# Tuning a minibinder against a thioredoxin domain-containing protein

The target is a thioredoxin domain-containing protein from Chitinophagaceae. Its site combines proline, aromatic and methionine side chains with charged groups, and a 70-residue minibinder meets it mainly through its second and third helices.

Target sequence: MGCNDHLAKLKTGKEGQVLPRVNLLLMDSTTQINTSNIPIGKPIVIFLFSPYCPYCQAQTREIIDKQAELSEIRFYMVSAFPISTLKEYYKMFNLEKYPNITVAQDKQGFFRTYLNPPGFPYQAIYGRDKKLLYAFLGIVKLDNIKDFISQ

Starting binder: DIEKIIEIYRMMRILSEVYKLAKEAGDEEAIEFYKALLKMFLEGKLSLEEAKDYYKFLKKVLEKQKKEKQ

Here is the predicted structure of the unmutated complex.
């Protein structure tokens, strides 16, 4: 696991594949959702993060500071770290106030195995059809995310 | 100038407190957190207010972990 600020576009071998079916635990510690139930029609960003990575915290600040420009993007902030640590992260950024941001625990580490990220922060960008478009390691400027999605 | 020097000392004090917390907990993730903060500071990417927030975050996380293990 690495904490990285260097932007790198990655080749995952999963490009064009549909968002896999994954059960995720929400920050109330009781509600589970499945990614198969995320509707088509809006871009989806799977943001894999570590709560112990300040570059993930910087990426999170970028997302919430620019929220007015990003309201049509579904952000799923996903981590395998303990739920209590994720709740503190959730509170620190007041993430509950952003309806297009979901913070969830992937306790079994499905995305870590499936995407094999070399570190964090990591962005897997899915199109409106739920097919993988791009993956990035490091901090991605939100103007760039918007550009990638508008293709 | 003296005001910039004072700000640097305040930053180094906060980072020292982060290190102290991480070392006392014996938590490898907390030590890596400290190293990343130091790198951000040396690169000019860490503000004093951010450092204070990150310290508070780490303190709360480590306190909860200690209680959960009891």
């Amino acid at each position: 696991m690495g904490c990285n600020d260097h932007l790198a576009k990655l080749k995952t071998g999963k490009e064009g594949q549909v968002l896999p079916r994954v059960n995720l635990l929400l920050m109330d510690s009781t509600t589970q959702i499945n990614t198969s139930n995320i509707p088509i029609g809006k871009p989806i960003v799977i943001f894999l993060f570590s709560p112990y990575c300040p570059y993930c915290q910087a990426q999170t600040r970028e997302i919430i500071d620019k929220q007015a420009e990003l309201s049509e993007i579904r952000f799923y902030m996903v981590s395998a770290f303990p739920i209590s640590t994720l709740k503190e992260y959730y509170k620190m950024f007041n993430l509950e106030k952003y309806p297009n941001i979901t913070v969830a625990q992937d306790k079994q580490g499905f995305f870590r195995t499936y995407l094999n990220p070399p570190g964090f922060p990591y962005q897997a960008i899915y199109g409106r059809d739920k097919k993988l478009l791009y993956a990035f390691l490091g901090i991605v400027k939100l103007d760039n995310i918007k550009d990638f999605i508008s293709q | 100038d003296i005001e910039k020097i004072i700000e640097i000392y305040r930053m180094m004090r906060i980072l020292s407190e982060v290190y102290k917390l991480a070392k006392e907990a014996g938590d490898e993730e907390a030590i890596e957190f400290y190293k990343a903060l130091l790198k951000m500071f040396l690169e000019g990417k860490l503000s004093l207010e951010e450092a204070k927030d990150y310290y508070k975050f780490l303190k709360k996380v480590l306190e909860k972990q200690k209680k959960e293990k009891q």

All structures and binding effects here are computed, not measured. Each step makes substitutions in the template, the best binder so far.

## Step 1: Valine 61 to leucine

Does valine 61 to leucine make this a better binder?

Result: No, it is predicted to be a worse one. Val61 rests against target Tyr52, Thr85 and Glu88, and with leucine the binder has no reliable placement. The longer side chain may crowd this spot.

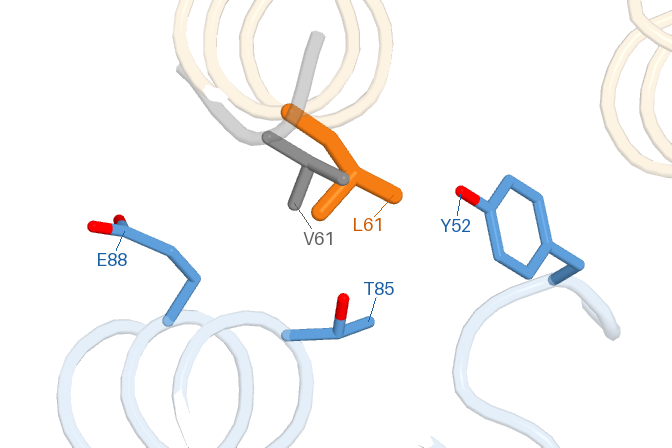
Valine 61 to leucine, with the old side chain gray, the new one orange and target Tyr52, Thr85 and Glu88 blue. The close-ups each come from a single predicted structure, whose polar contacts are dashed; the text follows the consensus of the predictions, so the two can differ.

## Step 2: Phenylalanine 57 to arginine, glutamine 65 to glutamate

Does the design bind better with these two substitutions?

Result: No, predicted binding is far worse. Phe57 sits among target Pro51, Glu88, Tyr89 and Met92, while binder Gln65 hydrogen-bonds to target Tyr52. The variant's position is uncertain, perhaps because arginine brings charge into a largely nonpolar pocket.

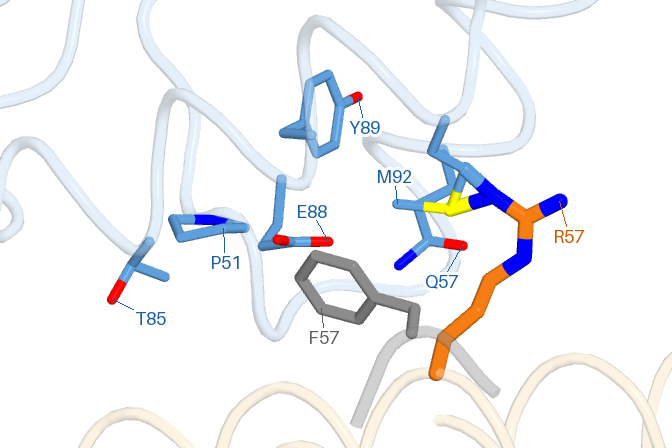
Phenylalanine 57 to arginine, near target Pro51, Glu88, Tyr89 and Met92.

## Step 3: Alanine 36 to aspartate, phenylalanine 57 to asparagine

Would this variant bind better or worse than the template?

Result: Worse, by prediction. Ala36 lies against target Pro54, so both substitutions replace nonpolar contacts with polar groups. No dependable binding arrangement emerges, and either change could be responsible.

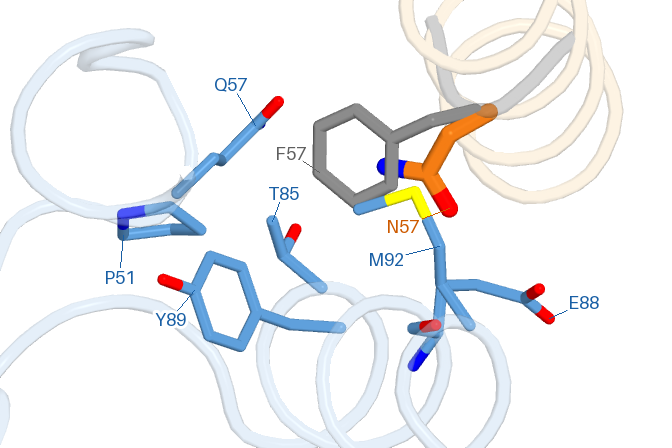
Phenylalanine 57 to asparagine, overlaid on the template's pose beside target Pro51, Tyr89 and Met92.

## Step 4: Glutamate 68 to aspartate

Does glutamate 68 to aspartate give the target a stronger partner?

Result: No, an equivalent one is predicted. The shorter aspartate loses the hydrogen bond to target Ser84 and finds no lasting replacement, suggesting that this bond contributes little. The template keeps Glu68.

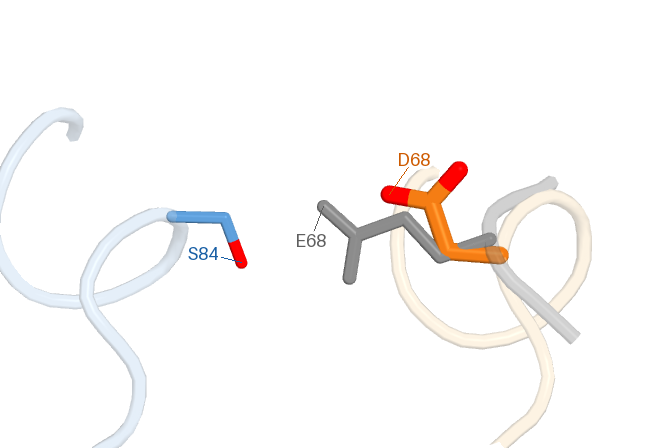
Glutamate 68 to aspartate, near target Ser84.

## Step 5: Glutamate 43 to valine, lysine 64 to methionine

Do these substitutions make a better binder?

Result: No, the computed outcome is worse. Valine removes a like-charge pairing with target Asp5, but also a hydrogen bond to target Tyr55. Methionine touches target Ser84 and Glu88 without lysine's salt bridge to the latter, and binder Lys45 loses its bridge to Asp5. The polar losses may outweigh the relief from repulsion.

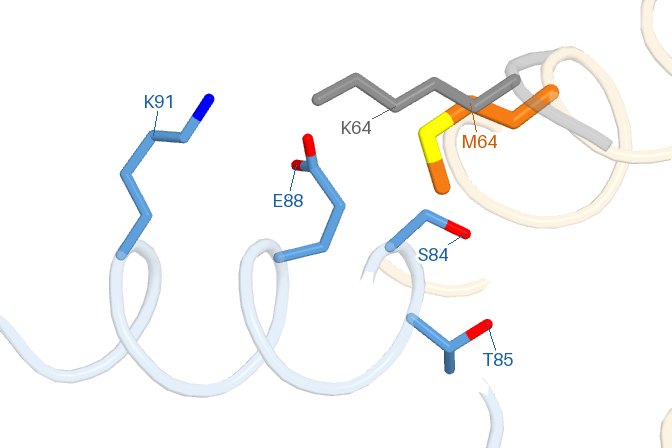
Lysine 64 to methionine, near target Ser84, Glu88 and Lys91.

## Step 6: Phenylalanine 57 to histidine

Does the design bind better with phenylalanine 57 to histidine?

Result: No, it is expected to bind far worse. The variant cannot be placed with confidence. Histidine is aromatic but smaller and more polar, so the pocket lined by target Pro51, Tyr89 and Met92 seems to need more than a flat ring.

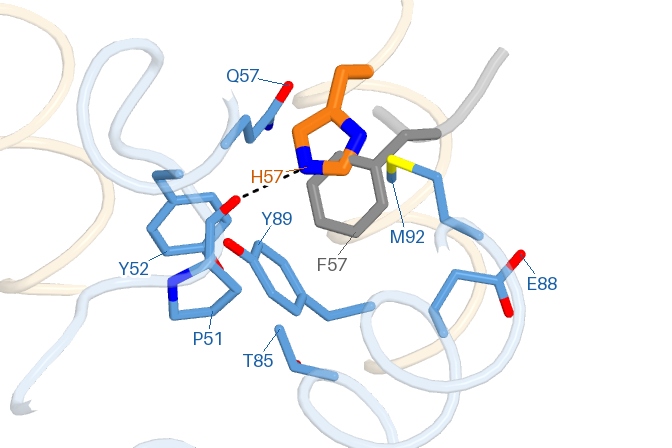
Phenylalanine 57 to histidine, among target Pro51, Tyr52, Tyr89 and Met92.

## Step 7: Lysine 39 to aspartate, phenylalanine 57 to histidine

Would this pair bind better or worse than the template?

Result: Far worse in the prediction, with no clear bound position. Aspartate puts a negative charge where Lys39 forms a salt bridge with target Asp5. That may hurt, but histidine alone already causes a large drop.

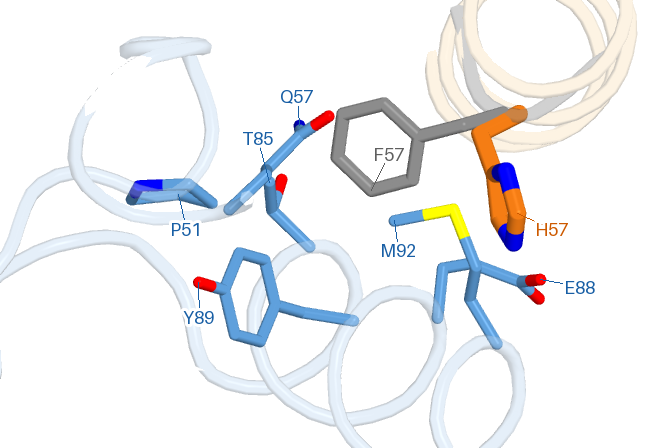
Phenylalanine 57 to histidine, overlaid on the template's pose near target Pro51, Tyr89 and Met92.

## Step 8: Leucine 37 to valine, lysine 64 to tryptophan

Do these changes give the target a stronger partner?

Result: No, a far weaker one is predicted, and its placement is unreliable. Valine may fall short of target Pro54, which Leu37 reaches, while bulky tryptophan cannot form lysine's salt bridge with target Glu88. Their effects cannot be separated.

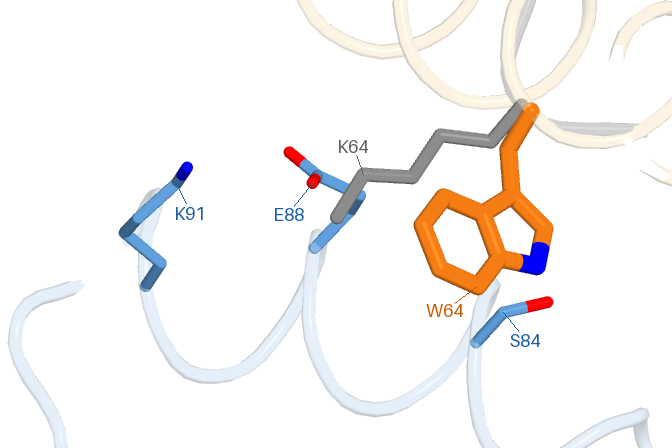
Lysine 64 to tryptophan, beside target Ser84, Glu88 and Lys91.

## Step 9: Glutamine 65 to tyrosine, glutamate 68 to asparagine

Does this combination improve the binder?

Result: No, modelled binding is worse. Hydrogen bonds to target Tyr52 and Ser84 disappear. The new tyrosine only grazes target Tyr52, Pro82 and Thr85, and the asparagine holds no steady contact. Added packing between binder Tyr54 and target Pro54 apparently fails to compensate.

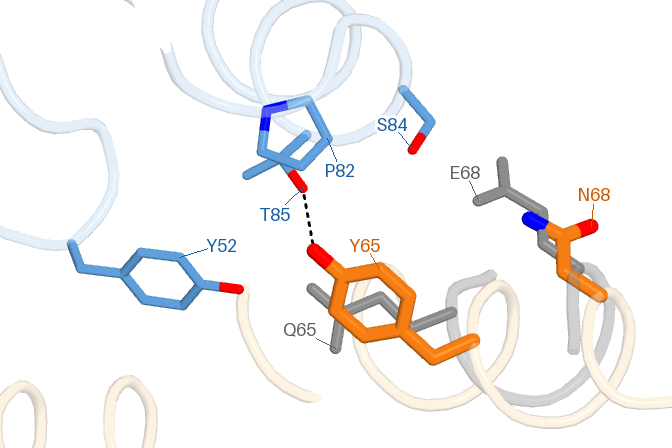
Glutamine 65 to tyrosine and glutamate 68 to asparagine, near target Tyr52, Pro82, Ser84 and Thr85.

## Step 10: Glutamate 29 to aspartate, phenylalanine 57 to leucine

Does the design bind better with these substitutions?

Result: No, predicted binding is far worse, with no trustworthy pose. Glu29 leans on target Tyr52 and Phe81, which aspartate may struggle to reach. Leucine keeps binder position 57 nonpolar but may fill the pocket less well than a ring.

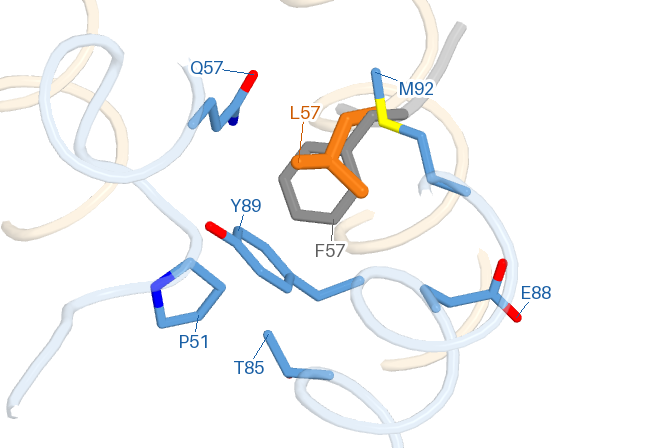
Phenylalanine 57 to leucine, among target Pro51, Tyr89 and Met92.

## Step 11: Leucine 37 to isoleucine, tyrosine 54 to tryptophan

Would this variant bind better or worse than the template?

Result: Far worse, as computed, and its position is uncertain. Isoleucine changes the shape presented to target Pro54. Binder Tyr54 contacts target Gln57 and hydrogen-bonds to target Arg61, and a larger ring may not fit there.

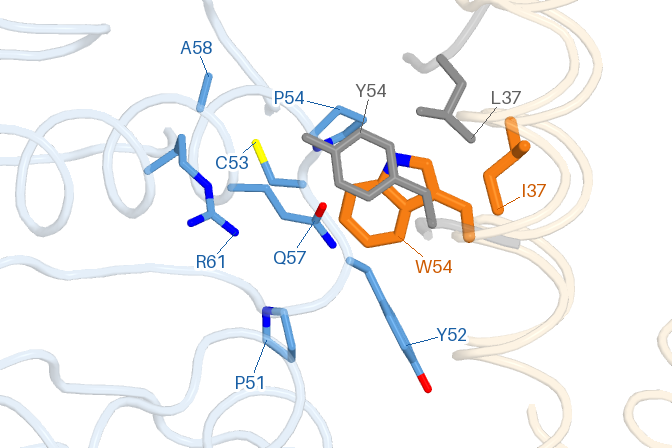
Leucine 37 to isoleucine and tyrosine 54 to tryptophan, near target Pro54, Gln57 and Arg61.

## Step 12: Phenylalanine 33 to methionine, lysine 64 to leucine

Does this pair give the target a stronger partner?

Result: Yes, a stronger one is predicted, and both substitutions enter the template. Methionine retains contact with target Tyr52 and Pro54. Leucine stays against target Glu88, shedding both the salt bridge and a like-charge pairing with target Lys91. Binder Tyr54 gains packing on target Pro54, while binder Glu43 loses its bond to target Tyr55. A more adaptable fit or less repulsion could explain the gain, but neither substitution is isolated.

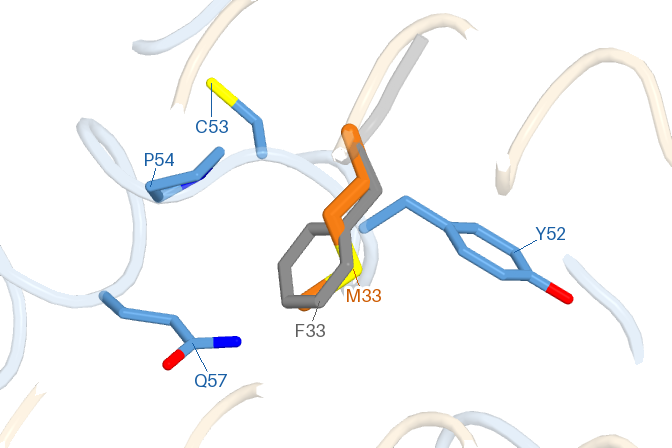
Phenylalanine 33 to methionine, beside target Tyr52 and Pro54.

## Step 13: Aspartate 53 to leucine

Does aspartate 53 to leucine make a better binder?

Result: No, predicted binding is no different. Leucine settles against target Met92, which aspartate only brushes, yet the added contact brings no evident benefit. Asp53 stays in the template.

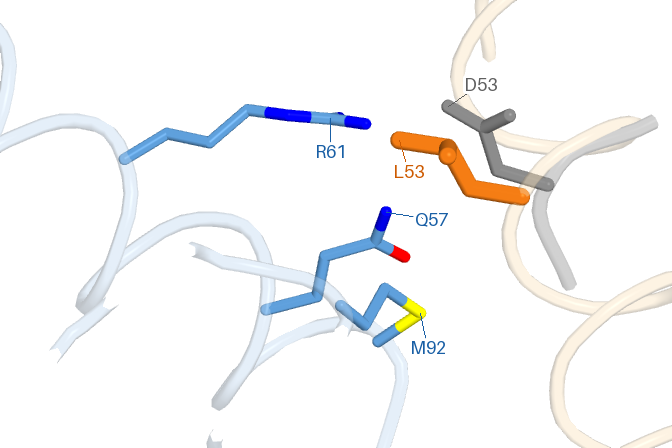
Aspartate 53 to leucine, near target Gln57, Arg61 and Met92.

## Step 14: Tyrosine 54 to lysine, leucine 58 to glutamate

Does the design bind better with these two changes?

Result: No, it is expected to bind far worse. In the template, Tyr54 lies against target Pro54 and Gln57, and binder Leu58 skims target Tyr52. The variant has no convincing placement, possibly because two charges are costly beside this uncharged surface.

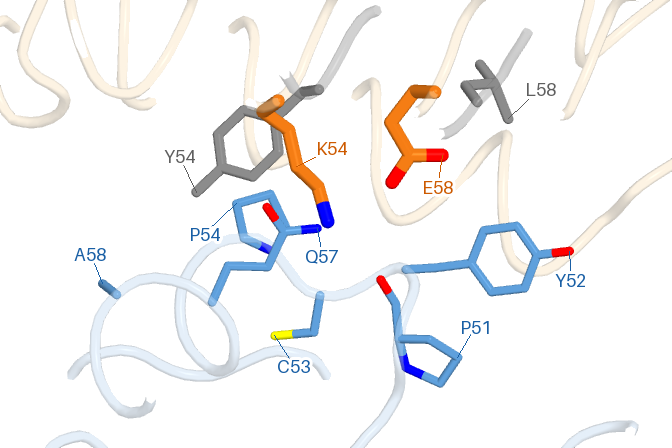
Tyrosine 54 to lysine and leucine 58 to glutamate, overlaid on the template's pose near target Tyr52, Pro54 and Gln57.

## Step 15: Phenylalanine 57 to arginine

Would phenylalanine 57 to arginine alone bind better or worse than the template?

Result: Far worse, by prediction, with no reliable pose. The template's ring contacts target Pro51, Tyr52, Thr85, Glu88, Tyr89 and Met92. Even with that glutamate nearby, a flexible, positive side chain seems a poor match.

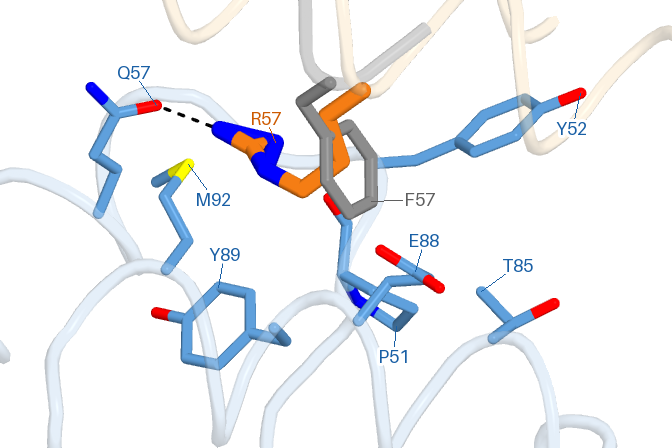
Phenylalanine 57 to arginine, among target Pro51, Tyr52, Glu88, Tyr89 and Met92.

## Step 16: Alanine 36 to glycine

Does alanine 36 to glycine give the target a stronger partner?

Result: Yes, a stronger one is predicted, and Gly36 joins the template. Alanine presses on target Pro54, whereas glycine only grazes it and neighbouring Tyr55. Binder Glu43 regains its hydrogen bond to that tyrosine, and binder Glu50 and Asp53 gain packing on target Gln57 and Met92, respectively. Removing a methyl group may let both helices seat better.

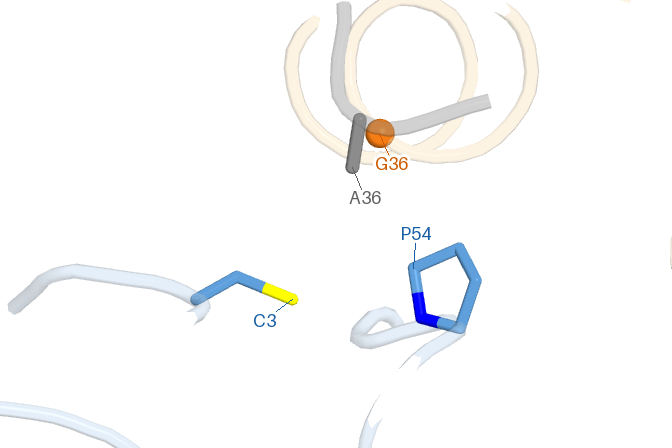
Alanine 36 to glycine, near target Cys3 and Pro54.

## Step 17: Leucine 37 to glutamine

Does leucine 37 to glutamine make a better binder?

Result: No, a far worse one is predicted. Glutamine still meets target Pro54, but its amide probably suits that nonpolar ring poorly. Binder Lys45 also loses its salt bridge to target Asp5, binder Glu50 its packing on target Gln57, and binder Tyr54 its hydrogen bond to the target's Pro51 backbone.

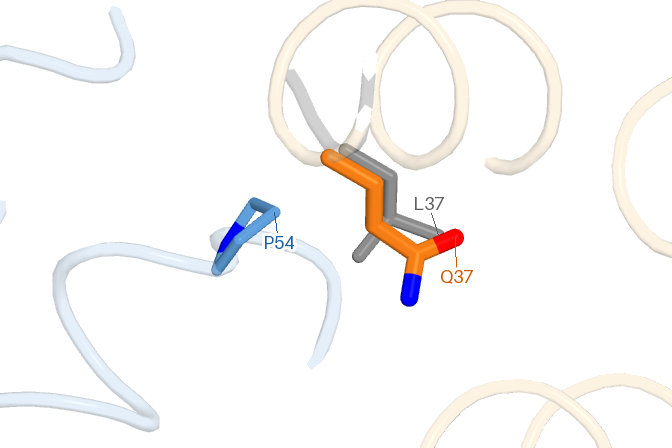
Leucine 37 to glutamine, beside target Pro54.

## Step 18: Glycine 36 to methionine, tyrosine 54 to phenylalanine

Does the design bind better with this pair?

Result: No, modelled binding is far worse. Methionine reaches target Cys3 and Pro54. Phenylalanine still packs but lacks the hydroxyl for hydrogen bonds to the target backbone at Pro51 and Cys53. Binder Lys39, Glu43 and Glu50 lose their respective links to target Asp5, Tyr55 and Gln57. Added bulk, the missing hydroxyl or both may unsettle the interface.

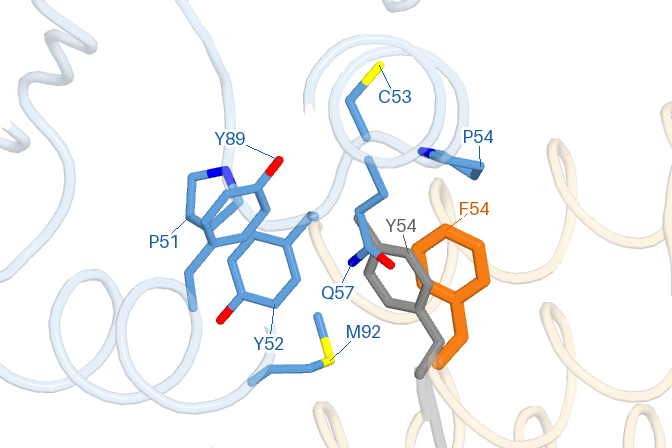
Tyrosine 54 to phenylalanine, near target Pro51, Cys53, Pro54 and Gln57.

## Step 19: Glutamate 50 to threonine, tyrosine 54 to alanine

Would this variant bind better or worse than the template?

Result: Better, as computed, and both substitutions are kept. Threonine gives up a salt bridge to target Arg61 and touches the target only lightly, but binder Glu49 now pairs with that arginine. Alanine trades tyrosine's contacts for a backbone hydrogen bond to target Gln57. Binder Lys56 replaces Asp53 against target Met92, while binder Phe57 and Val61 lose packing on target Glu88 and Thr85, respectively. Smaller side chains may let the helix resettle, though the contacts do not clearly explain the gain.

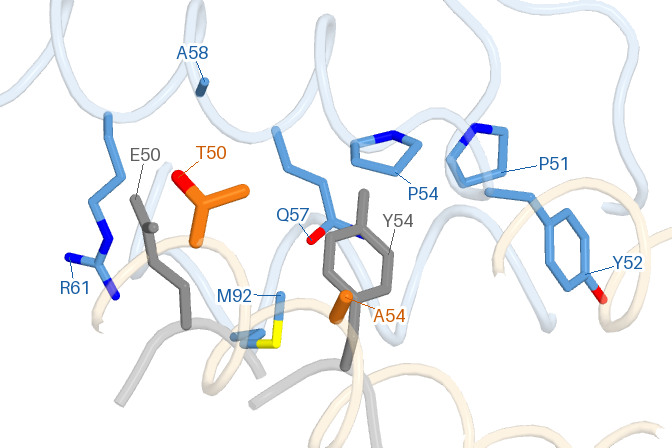
Glutamate 50 to threonine and tyrosine 54 to alanine, near target Pro54, Gln57 and Arg61.

## The final design

The best design comes from step 19 and is predicted to bind far better than the start, with a confidently modelled interface. It carries Met33, Gly36, Thr50, Ala54 and Leu64.

Final binder: DIEKIIEIYRMMRILSEVYKLAKEAGDEEAIEMYKGLLKMFLEGKLSLETAKDAYKFLKKVLELQKKEKQ

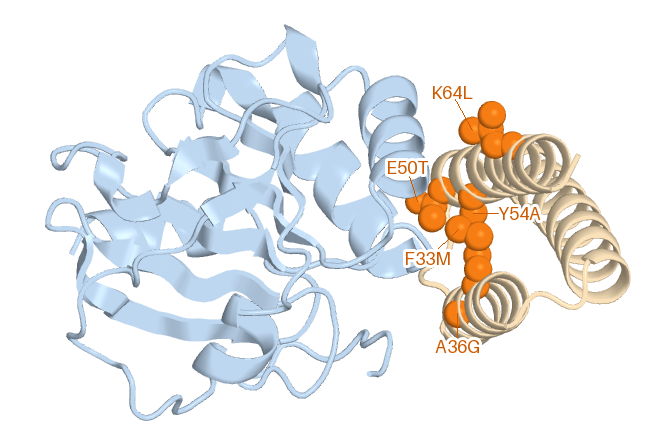
The final complex, with the target pale blue, the binder pale orange and side chains that differ from the start as orange spheres.

## What this target wants from a binder

The predictions favor phenylalanine at binder position 57, in the pocket formed by target Pro51, Tyr52, Thr85, Tyr89 and Met92, and leucine at 37, against target Pro54. Every variant replacing either fares worse. They also prefer glycine to alanine at 36 and valine to leucine at 61. Binder Met33 with Leu64, and Thr50 with Ala54, are supported only as pairs.

Around this core, the favored design offers complementary charges: Lys39 and Lys45 for target Asp5, and Glu49 and Asp53 for target Arg61. Its Met40 covers target Pro54 and Tyr55, and its Glu29 rests on target Tyr52 and Phe81.

The predictions argue against polar or charged side chains at binder positions 37 and 57, and against extra bulk at 61 and probably 36. An added contact need not improve predicted binding, and trimming a side chain can help its neighbours engage the target.